A tryptophan ringed by arginines is the landmark of this site, on a pseudouridine synthase from Dethiosulfovibrionaceae (the sequence may be only one domain of it). Enzymes of this family convert uridine in RNA to pseudouridine. The binder is an 83-residue minibinder that meets the target mainly through two helices. Every structure and every binding outcome on this page is computed; nothing has been measured in an assay.

Target sequence: MDSRRIVVEPSDAGNRLDLYLSGQLELSRSAVGRLISGGLVSGVGKVKASRVVVSGDWFDVSMPEPSEESVVPQDVPFRTVYADDWLAVVEKLAGIAVHPGAGRKDGTLVNGLVKTFGPLPGAGLRPGIVHRLDIGTSGLMVVARTPQAYLFLQREFSQRRVEKTYLALVHGWIPASQGTLDGPIGRSRYDRLKMAVRADGRRAVTRYRTLWTRGSLSLTACRIETGRTHQIRVHMASIGCYLDGDRLYGPKDVSRHFLEGRVFLHAWRLSFHHPSDGRTMNFRSPLPDELIGVLKKIRSE

Starting binder sequence: MSKKERLEKFEKEQKEFLDLAKSDLQDIKDDFKTRKAVSGDFKELFKDMKESLKEKAKQDKKTFLKFIEKYEEEEEEEEEEEE

Backbone model:
């Protein structure tokens, strides 16, 4: 077990300890949090993730041996849209979680990705994963296949240079044919399963364009700059609407929805820069048959 | 901003919206063409979507014009109160 002393430089003063160490150690914020809670970080004063560091503060970090935890390869269905040595673009099915997590240890998209593409960059349970879709959402995802692509794509997402457009079926009266929803998003104070628009939340921007209206139903194209948990679902809820099939932010009564077991939300377009040469890559995933079926049913009614 | 400038901005934005929405609908229609079970139902669905888009644009213009009329009434009332 190696120990490393880190001393805070004036340029780093004012940052939270967890963010500071995340940058210094090149670890995720949650990995640093585990080091702190595990007693593997010591230093001047109290060692808490939220502590604001000051120039001249020092911390000793004990690095444990690398974890052997890994993703088990499994036959999990998805479609490959594009693949090369750096990355793949795939279509996730609704009902499939992106990676293992709370209460779900396998049967996820990443289990299928490692089966198909072999080992992916990054340790832990999210190898190759640079962005996520909700379990009930279908459509396009880009996956990194090399460490270089992984870092490049993470940077592209963090700097909002990746364009993502979804197709959503919205219940309720959208006030205009197009608009921007930019309420910050954080965890709901009233329901641990929900996110909500909150003044102290994270920046979130959803731009919508209505493509079809039938009564109080609208098919919308939603372009996002950020990928906050449940973002489109929460932003539509913030204006008194809900996505079809969404029984978390919409009515629990199944008679109020066309869909069961998923949300009418599909990652329709994805545009990003290729890690090797910076060229623009563009992809489109057609609506799945079950979503088209809903649109046909709405038209015939 | 003047009434004329507000109307010109609205019309430019509405034209951009319609162009983009029509392009999106065309892409959705093109995606439908790749399906083995494609039928006349897809043609009618797409036609309905295009008609709906035109109707929504008409309604948005009506709403915008009503907003402009109320804005003018409020400015006139404020000027009269200052006298």
């Amino acid at each position: 077990m190696d120990s490393r002393r880190i001393v805070v430089e004036p340029s780093d003063a004012g940052n939270r300890l967890d963010l500071y160490l995340s940058g210094q150690l090149e670890l995720s914020r949650s990995a640093v949090g585990r080091l702190i809670s595990g007693g593997l970080v010591s230093g001047v004063g109290k060692v808490k993730a939220s502590r604001v560091v000051v120039s001249g503060d020092w911390f000793d970090v004990s690095m444990p041996e690398p974890s052997e935890e890994s993703v088990v390869p499994q036959d999990v269905p998805f479609r490959t849209v594009y693949a090369d040595d750096w990355l793949a673009v795939v279509e996730k099915l609704a009902g499939i979680a992106v990676h293992p997590g709370a209460g779900r240890k396998d049967g996820t998209l990443v289990n299928g990705l490692v089966k198909t593409f072999g080992p992916l960059p990054g340790a832990g349970l999210r190898p190759g994963i640079v962005h996520r879709l909700d379990i009930g959402t279908s459509g396009l995802m880009v996956v990194a296949r090399t460490p270089q692509a992984y870092l490049f794509l993470q940077r592209e997402f963090s700097q909002r240079r990746v364009e993502k457009t979804y197709l959503a079926l919205v219940h309720g009266w959208i006030p205009a044919s197009q608009g921007t929803l930019d309420g910050p998003i954080g965890r709901s104070r009233y329901d641990r399963l929900k996110m909500a628009v909150r003044a102290d939340g994270r920046r979130a921007v959803t731009r919508y364009r209505t493509l079809w209206t039938r009564g109080s139903l609208s098919l919308t194209a939603c372009r996002i700059e950020t990928g906050r948990t449940h973002q489109i679902r929460v932003h539509m809820a913030s204006i008194g609407c809900y996505l079809d099939g969404d029984r978390l932010y919409g009515p629990k009564d199944v008679s109020r929805h066309f869909l069961e077991g998923r949300v009418f939300l599909h990652a329709w377009r994805l545009s990003f820069h290729h890690p090797s040469d910076g060229r623009t890559m563009n992809f489109r995933s057609p609506l799945p048959d079950e979503l088209i079926g809903v649109l046909k049913k709405i038209r015939s009614e | 901003m003047s009434k004329k400038e507000r109307l010109e901005k609205f019309e430019k934005e509405q034209k951009e919206f319609l162009d983009l929405a029509k392009s999106d609908l065309q892409d959705i229609k093109d995606d439908f063409k790749t399906r083995k079970a494609v039928s006349g139902d897809f043609k009618e669905l797409f036609k309905d979507m295009k008609e709906s888009l035109k109707e929504k644009a008409k309604q948005d213009k009506k709403t915008f014009l009503k907003f402009i009329e109320k804005y003018e009434e409020e400015e006139e009332e404020e000027e009269e109160e200052e006298e």

The tryptophan is Trp268. Around it lie the target's Arg209, Arg269 and Arg284, with Leu167 and Leu211 close by. Helix 1 of the binder covers this area with Asp24, Asp27, Ile28 and Asp31. Helix 2 sits over a second area, where the target offers Trp212, Arg214, Leu295, Lys296 and Arg299. Each round tests a set of swaps on the template, meaning the best design so far.

Round 1 combines L20K, R35L and E44Y. Taken together, the three swaps appear to disfavor binding, so the template stays. In helix 1, Leu20 rests on the target's Arg209, and Lys20 still does; Leu35 likewise keeps the contact Arg35 had with Pro286. Residue 44, in helix 2, hardly meets Arg299 either way. A likely factor is charge, since Lys20 brings a positive group up to an arginine.

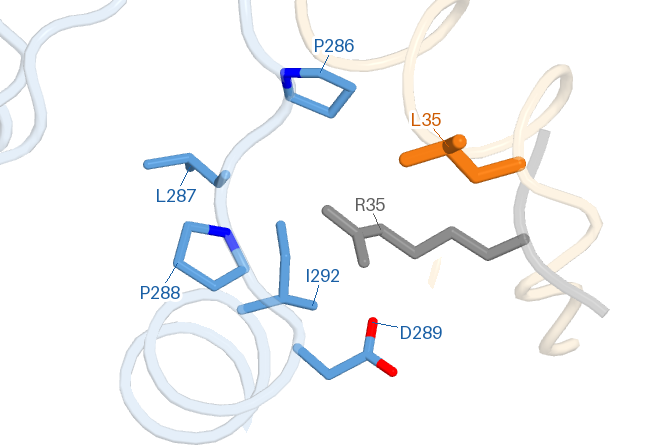
R35L in close-up, with the old side chain gray, the new one orange and the target's residues, including Pro286 and Ile292, blue. In every panel, a dashed line is a polar contact in that particular model; the text goes by what most predictions agree on, which may be fewer bonds.

Round 2 brings A21S, I28T and F32Y, all in helix 1. Were the binder to take on this set, the predicted result would be a loss of binding, and the template is kept. Ser21 gains hydrogen bonds to the target's Arg209 and the backbone of Thr210, and Tyr32 gains one to Asp289 while still touching Ile292. Thr28, however, leaves Leu167 and Trp268 for Leu287. The loss may come from giving up Ile28's greasy contact with the tryptophan, which the new hydrogen bonds don't appear to repay.

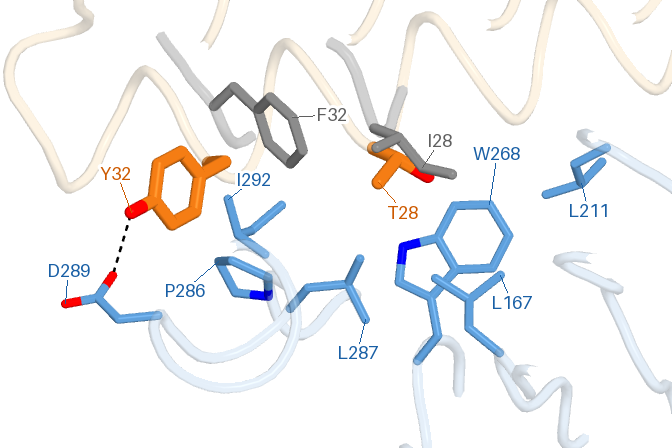
I28T and F32Y beside the target's Trp268, Leu287, Asp289 and Ile292.

Round 3 tries D24S, D41N and D48T. With these swaps, the binder likely ranks far below the template, which carries on unchanged. Asp24 forms salt bridges with the target's Arg209 and Arg269; Ser24 keeps only the contacts with Leu211 and Trp268. In helix 2, Thr48 loses Asp48's salt bridge to Arg214 and its hydrogen bond to Trp212. Removing negative charge from an arginine-rich surface probably costs a good deal, though the round can't say which position matters most.

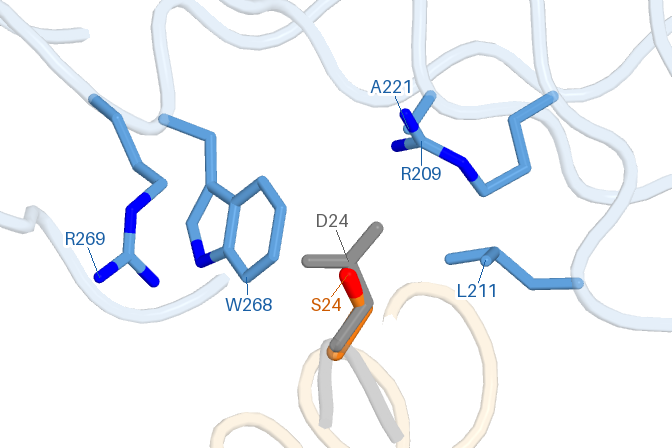
D24S near the target's Arg209, Leu211, Trp268 and Arg269.

Round 4 swaps three helix 1 residues: E13L, F17M and D31N. Our model estimates that the set strongly diminishes binding, and the template holds. Met17 keeps its contact with the target's Gln178 but drops Ser177 and Arg209. Asp31 has a salt bridge to Arg284 and a hydrogen bond to Trp268, and Asn31 retains only Pro286. Asparagine is close to aspartate in size but uncharged, so the lost charge is a plausible cause. Residue 13 has little contact before or after.

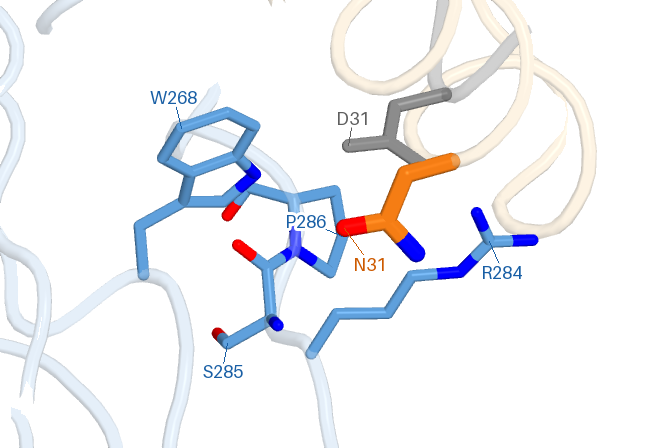
D31N with the target's Trp268, Arg284 and Pro286.

Round 5 tests D24E, E44M and D60E. Our model suggests that this set does not noticeably affect recognition of the target; the template stays. Glu24 holds its salt bridge with the target's Arg209, though not the one with Arg269. Met44 settles against Arg299, and Glu60, near the end of the helix 2 contacts, still hydrogen-bonds to Ser177. The negative charge survives at 24 and 60, which may be why little changes.

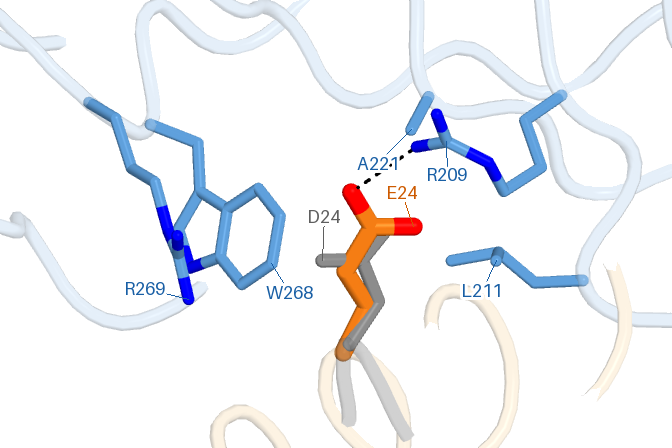
D24E among the target's Arg209, Leu211, Trp268 and Arg269.

Round 6 makes the swaps D31V, F42Y and D60N. Against the target, this form is predicted to perform much worse than the template, which remains in place. The whole pose shifts. Val31 loses the contacts with the target's Trp268 and Arg284 and sits on Leu287 instead, while Phe17 comes away from Ser177, Gln178 and Arg209. Tyr42, in helix 2, gains a hydrogen bond to Asp289, and Asn60 touches nothing steadily. Valine can't supply the charge that Asp31 offers Arg284, which may help explain the shift.

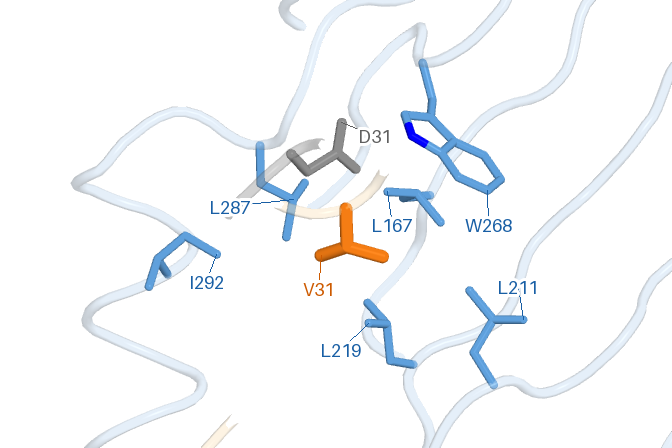
D31V, with the old binder laid onto the new pose, near the target's Trp268 and Leu287.

Round 7 puts D24L, D27W and R35Q into helix 1. Taken together, they appear to disfavor binding heavily, and the template is retained. In the template, Asp24 and Asp27 form salt bridges with the target's Arg209, Arg269 and Arg284, and Arg35 lies against Pro286. The model finds no reliable placement for the variant, so its new contacts can't be read. Losing two acids at once from among these arginines is a reasonable suspect.

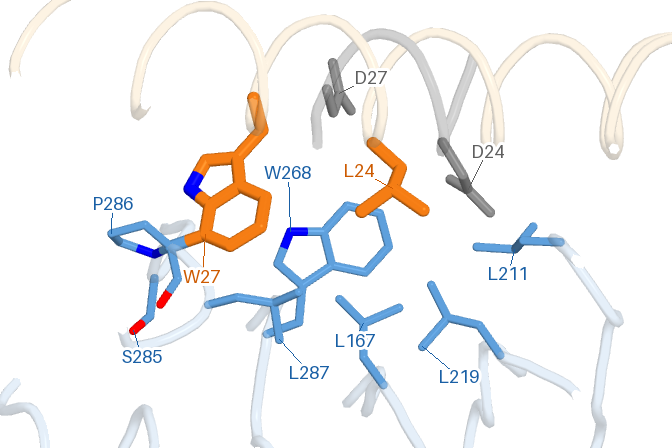
D24L and D27W beside the target's Leu211, Trp268 and Leu287.

Round 8 combines S23E, I28Y and R35Y. Were the binder to take on these swaps, the expected result would be a large loss of binding; the template stands. Tyr28 gives up the target's Leu167 and Trp268 for Leu287, and Tyr35 adds Ile292 to the contact with Pro286. Glu23 only grazes Arg269. Over in helix 2, Leu45 loses Leu295 and Asp48 loses Arg299. Tyrosine's bulk at 28 may be part of the problem, but the contacts don't fully account for so large a drop.

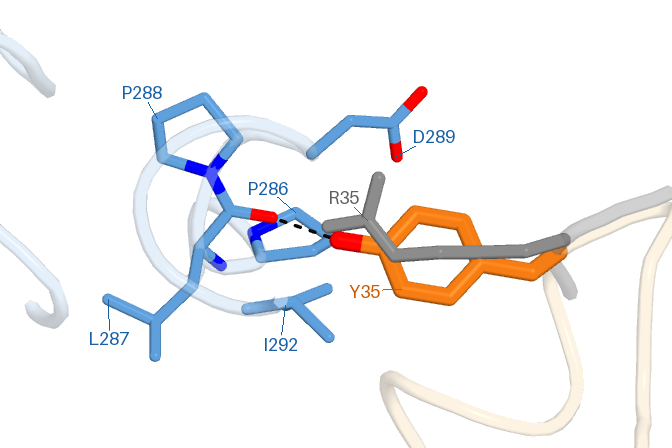
R35Y with the target's Pro286 and Ile292.

Round 9 introduces L25R, D31K and L53V. With them, the binder likely ranks far below the template, which is unchanged. Leu25 normally covers the target's Leu211, and Asp31 pairs with Arg284; Leu53, in helix 2, contributes little. No trustworthy pose comes out for the variant. Two new positive charges facing a positively charged surface would be expected to repel it.

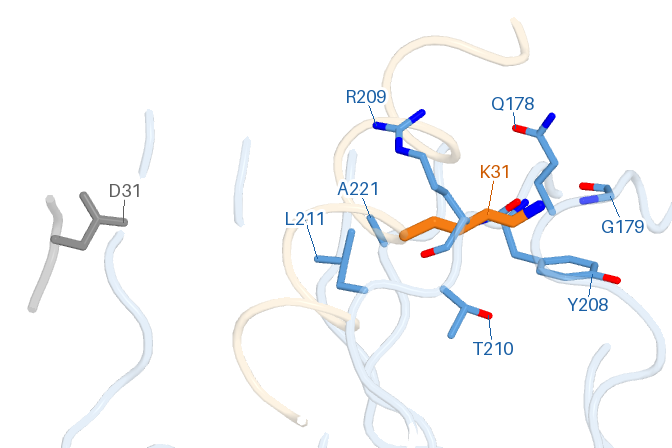
D31K, with the variant laid onto the earlier design's pose, near the target's Arg209 and Leu211.

Round 10 offers D27Y, R35H and D60N. Our model estimates that binding is about unchanged, so the template is kept. Tyr27 loses Asp27's salt bridges but lies against the target's Trp268, Arg269 and Arg284. His35 trades Pro286 for Ile292 and hydrogen bonds to Asp289 and the backbone of Leu287, and Asn60 keeps the hydrogen bond to Ser177. An aromatic ring beside a tryptophan and two arginines may make up for the missing charge.

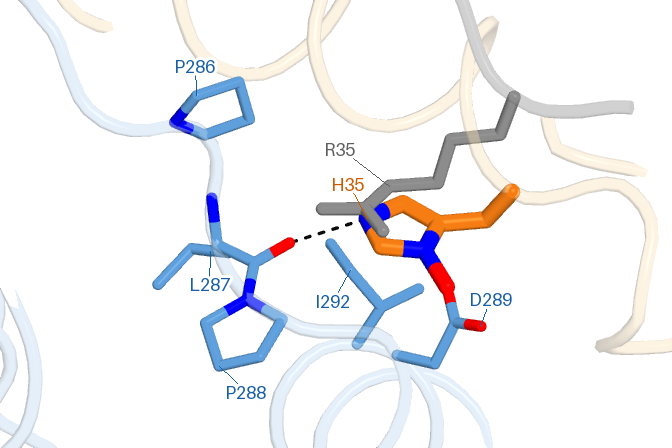
R35H near the target's Leu287, Asp289 and Ile292.

Round 11 applies F32W, R35L and L45N. Our model suggests that this set severely hinders recognition of the target, and the template stays. Phe32 rests on the target's Ile292, and Leu45 in helix 2 on Trp212, Leu295 and Arg299. The variant has no dependable pose, so what replaces those contacts is unknown. Asparagine is a poor match for the greasy neighbors of Leu45, which may contribute.

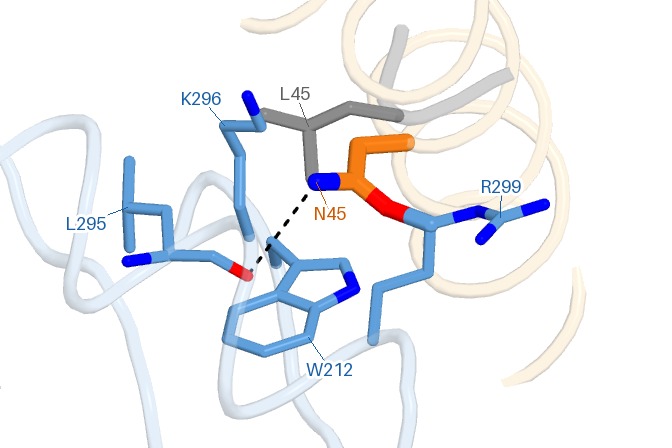
L45N facing the target's Trp212, Leu295 and Arg299.

Round 12 joins F17Y and L20E in helix 1 with F42D in helix 2. Against the target, this form is predicted to perform better than the template, and it becomes the new one. Tyr17 keeps Phe17's contacts and adds a hydrogen bond to the backbone of the target's Thr210. Glu20 forms a salt bridge with Arg209, and Asp42 exchanges Phe42's contact with Ile292 for a salt bridge with Lys296. New acids opposite basic residues fit this surface, though the gain can't be divided among the three.

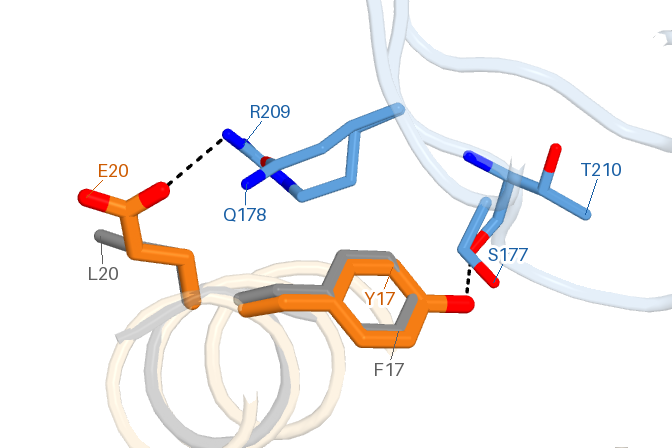
F17Y and L20E with the target's Ser177, Gln178, Arg209 and Thr210.

Round 13 starts from that design and adds I28L, S52V and K56F. Taken together, the swaps appear to disfavor binding, so the round 12 design remains the template. Leu28 moves from the target's Leu167 and Trp268 to Leu287. In helix 2, Val52 touches Trp212 and Thr213 but loses Ser52's hydrogen bond to the Thr213 backbone, and Phe56 loses Lys56's hydrogen bond to Ser177. Valine and phenylalanine have no side-chain polar group to replace those bonds, a likely part of the cost.

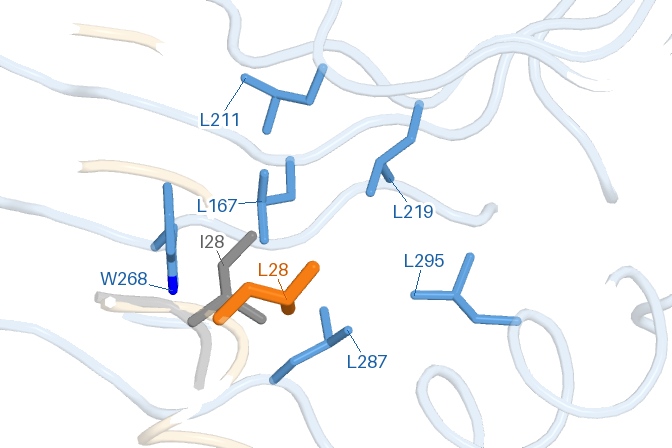
I28L near the target's Leu167, Trp268 and Leu287.

Round 14 tests E20A, S52Q and D60A. Were the binder to take them on, the predicted result would be roughly no change in binding; the template stays. Ala20 loses the salt bridge with the target's Arg209, and Ala60 loses the hydrogen bond to Ser177. Gln52 keeps the hydrogen bond to the Thr213 backbone and adds contact with Trp212. That addition may offset the losses, but the round doesn't separate them.

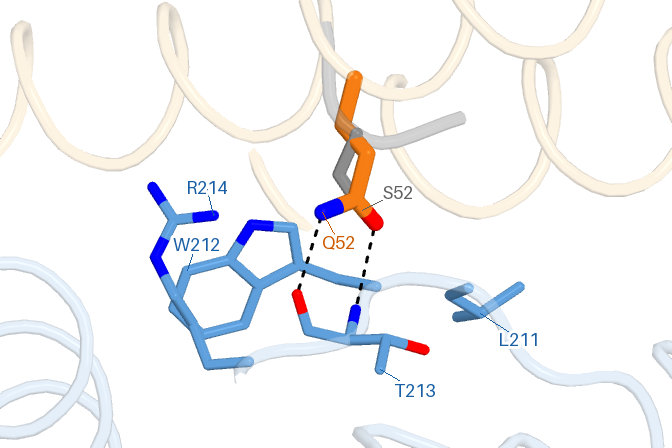
S52Q beside the target's Trp212 and Thr213.

Round 15 brings D24E, D31Q and F32R into helix 1. With these, the binder likely ranks below the template, which is kept. Glu24 holds the target's Arg209 but not Arg269. Gln31 keeps the hydrogen bond to Trp268 but not the salt bridge to Arg284. Arg32 gains a salt bridge with Asp289, and Arg35 one with Glu91, while Glu20 loses its own with Arg209. The missing charge at 31 is a plausible cause, since D24E came at no clear cost in round 5.

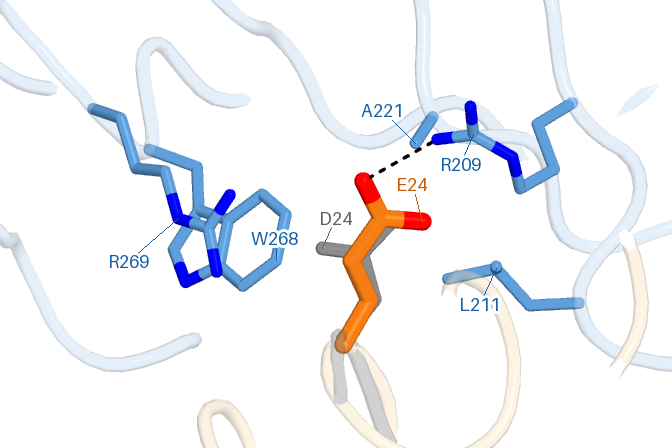
D24E, on the round 12 design, with the target's Arg209, Trp268 and Arg269.

Round 16 makes the swaps L18V, D41E and S52N. Our model estimates that they boost binding, and the result becomes the template. Asn52 keeps the hydrogen bond to the backbone of the target's Thr213 and adds contact with Trp212. Glu41 stays against Lys296, and residue 18 has no steady contact before or after. The unchanged Arg35 now forms a salt bridge with Glu91, though it also sits close to Arg79, a like charge. Asn52's added contact may help, but no swap is tested alone.

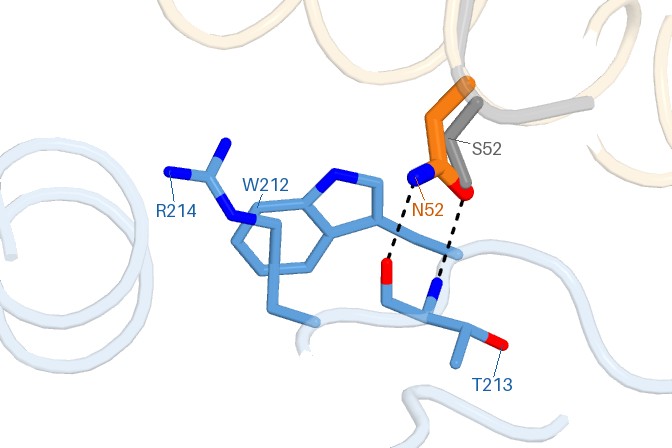
S52N with the target's Trp212, Thr213 and Arg214.

This template is the best design overall, predicted to bind better than the starting one. It carries F17Y, L18V, L20E, D41E, F42D and S52N.

Final binder sequence: MSKKERLEKFEKEQKEYVDEAKSDLQDIKDDFKTRKAVSGEDKELFKDMKENLKEKAKQDKKTFLKFIEKYEEEEEEEEEEEE

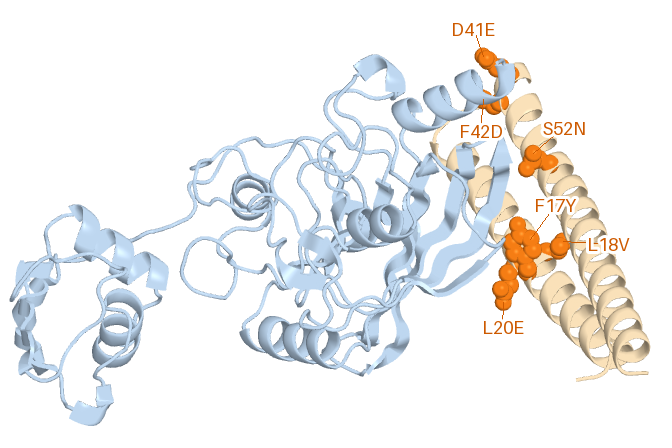
The whole final complex, with the target pale blue, the binder pale orange and the side chains that differ from the start shown as orange spheres.

What the predictions favor is a binder that brings negative charge to a basic surface and keeps a few greasy contacts in place. Asp31 has the most consistent record: valine, asparagine, lysine and glutamine all appear in losing sets, so an acid facing the target's Arg284 and Trp268 looks worth keeping. Position 24 also seems to want an acid; glutamate is tolerated in one set, while serine and leucine appear only in heavy losses. Position 27 is more flexible, as tyrosine passes without clear cost, but tryptophan falls in a failing set.

Ile28 is best left alone, because threonine, tyrosine and leucine all lose Trp268 in losing rounds. Leu25 and Leu45 probably need to stay greasy, though each is tested only once. Phe32 has no successful replacement among tyrosine, tryptophan and arginine. At 17, tyrosine does well and methionine poorly, which hints at a preference for an aromatic ring.

Near Lys296, acids at 41 and 42 suit the surface. At 52, a polar side chain that reaches the Thr213 backbone is favored over valine. Position 20 accepts glutamate or alanine, while lysine belongs to a losing set; position 60 tolerates several changes. Above all, avoid adding positive charge beside the arginines or stripping out several acids at once. Most swaps came in threes, so these are leanings rather than proven rules for single positions.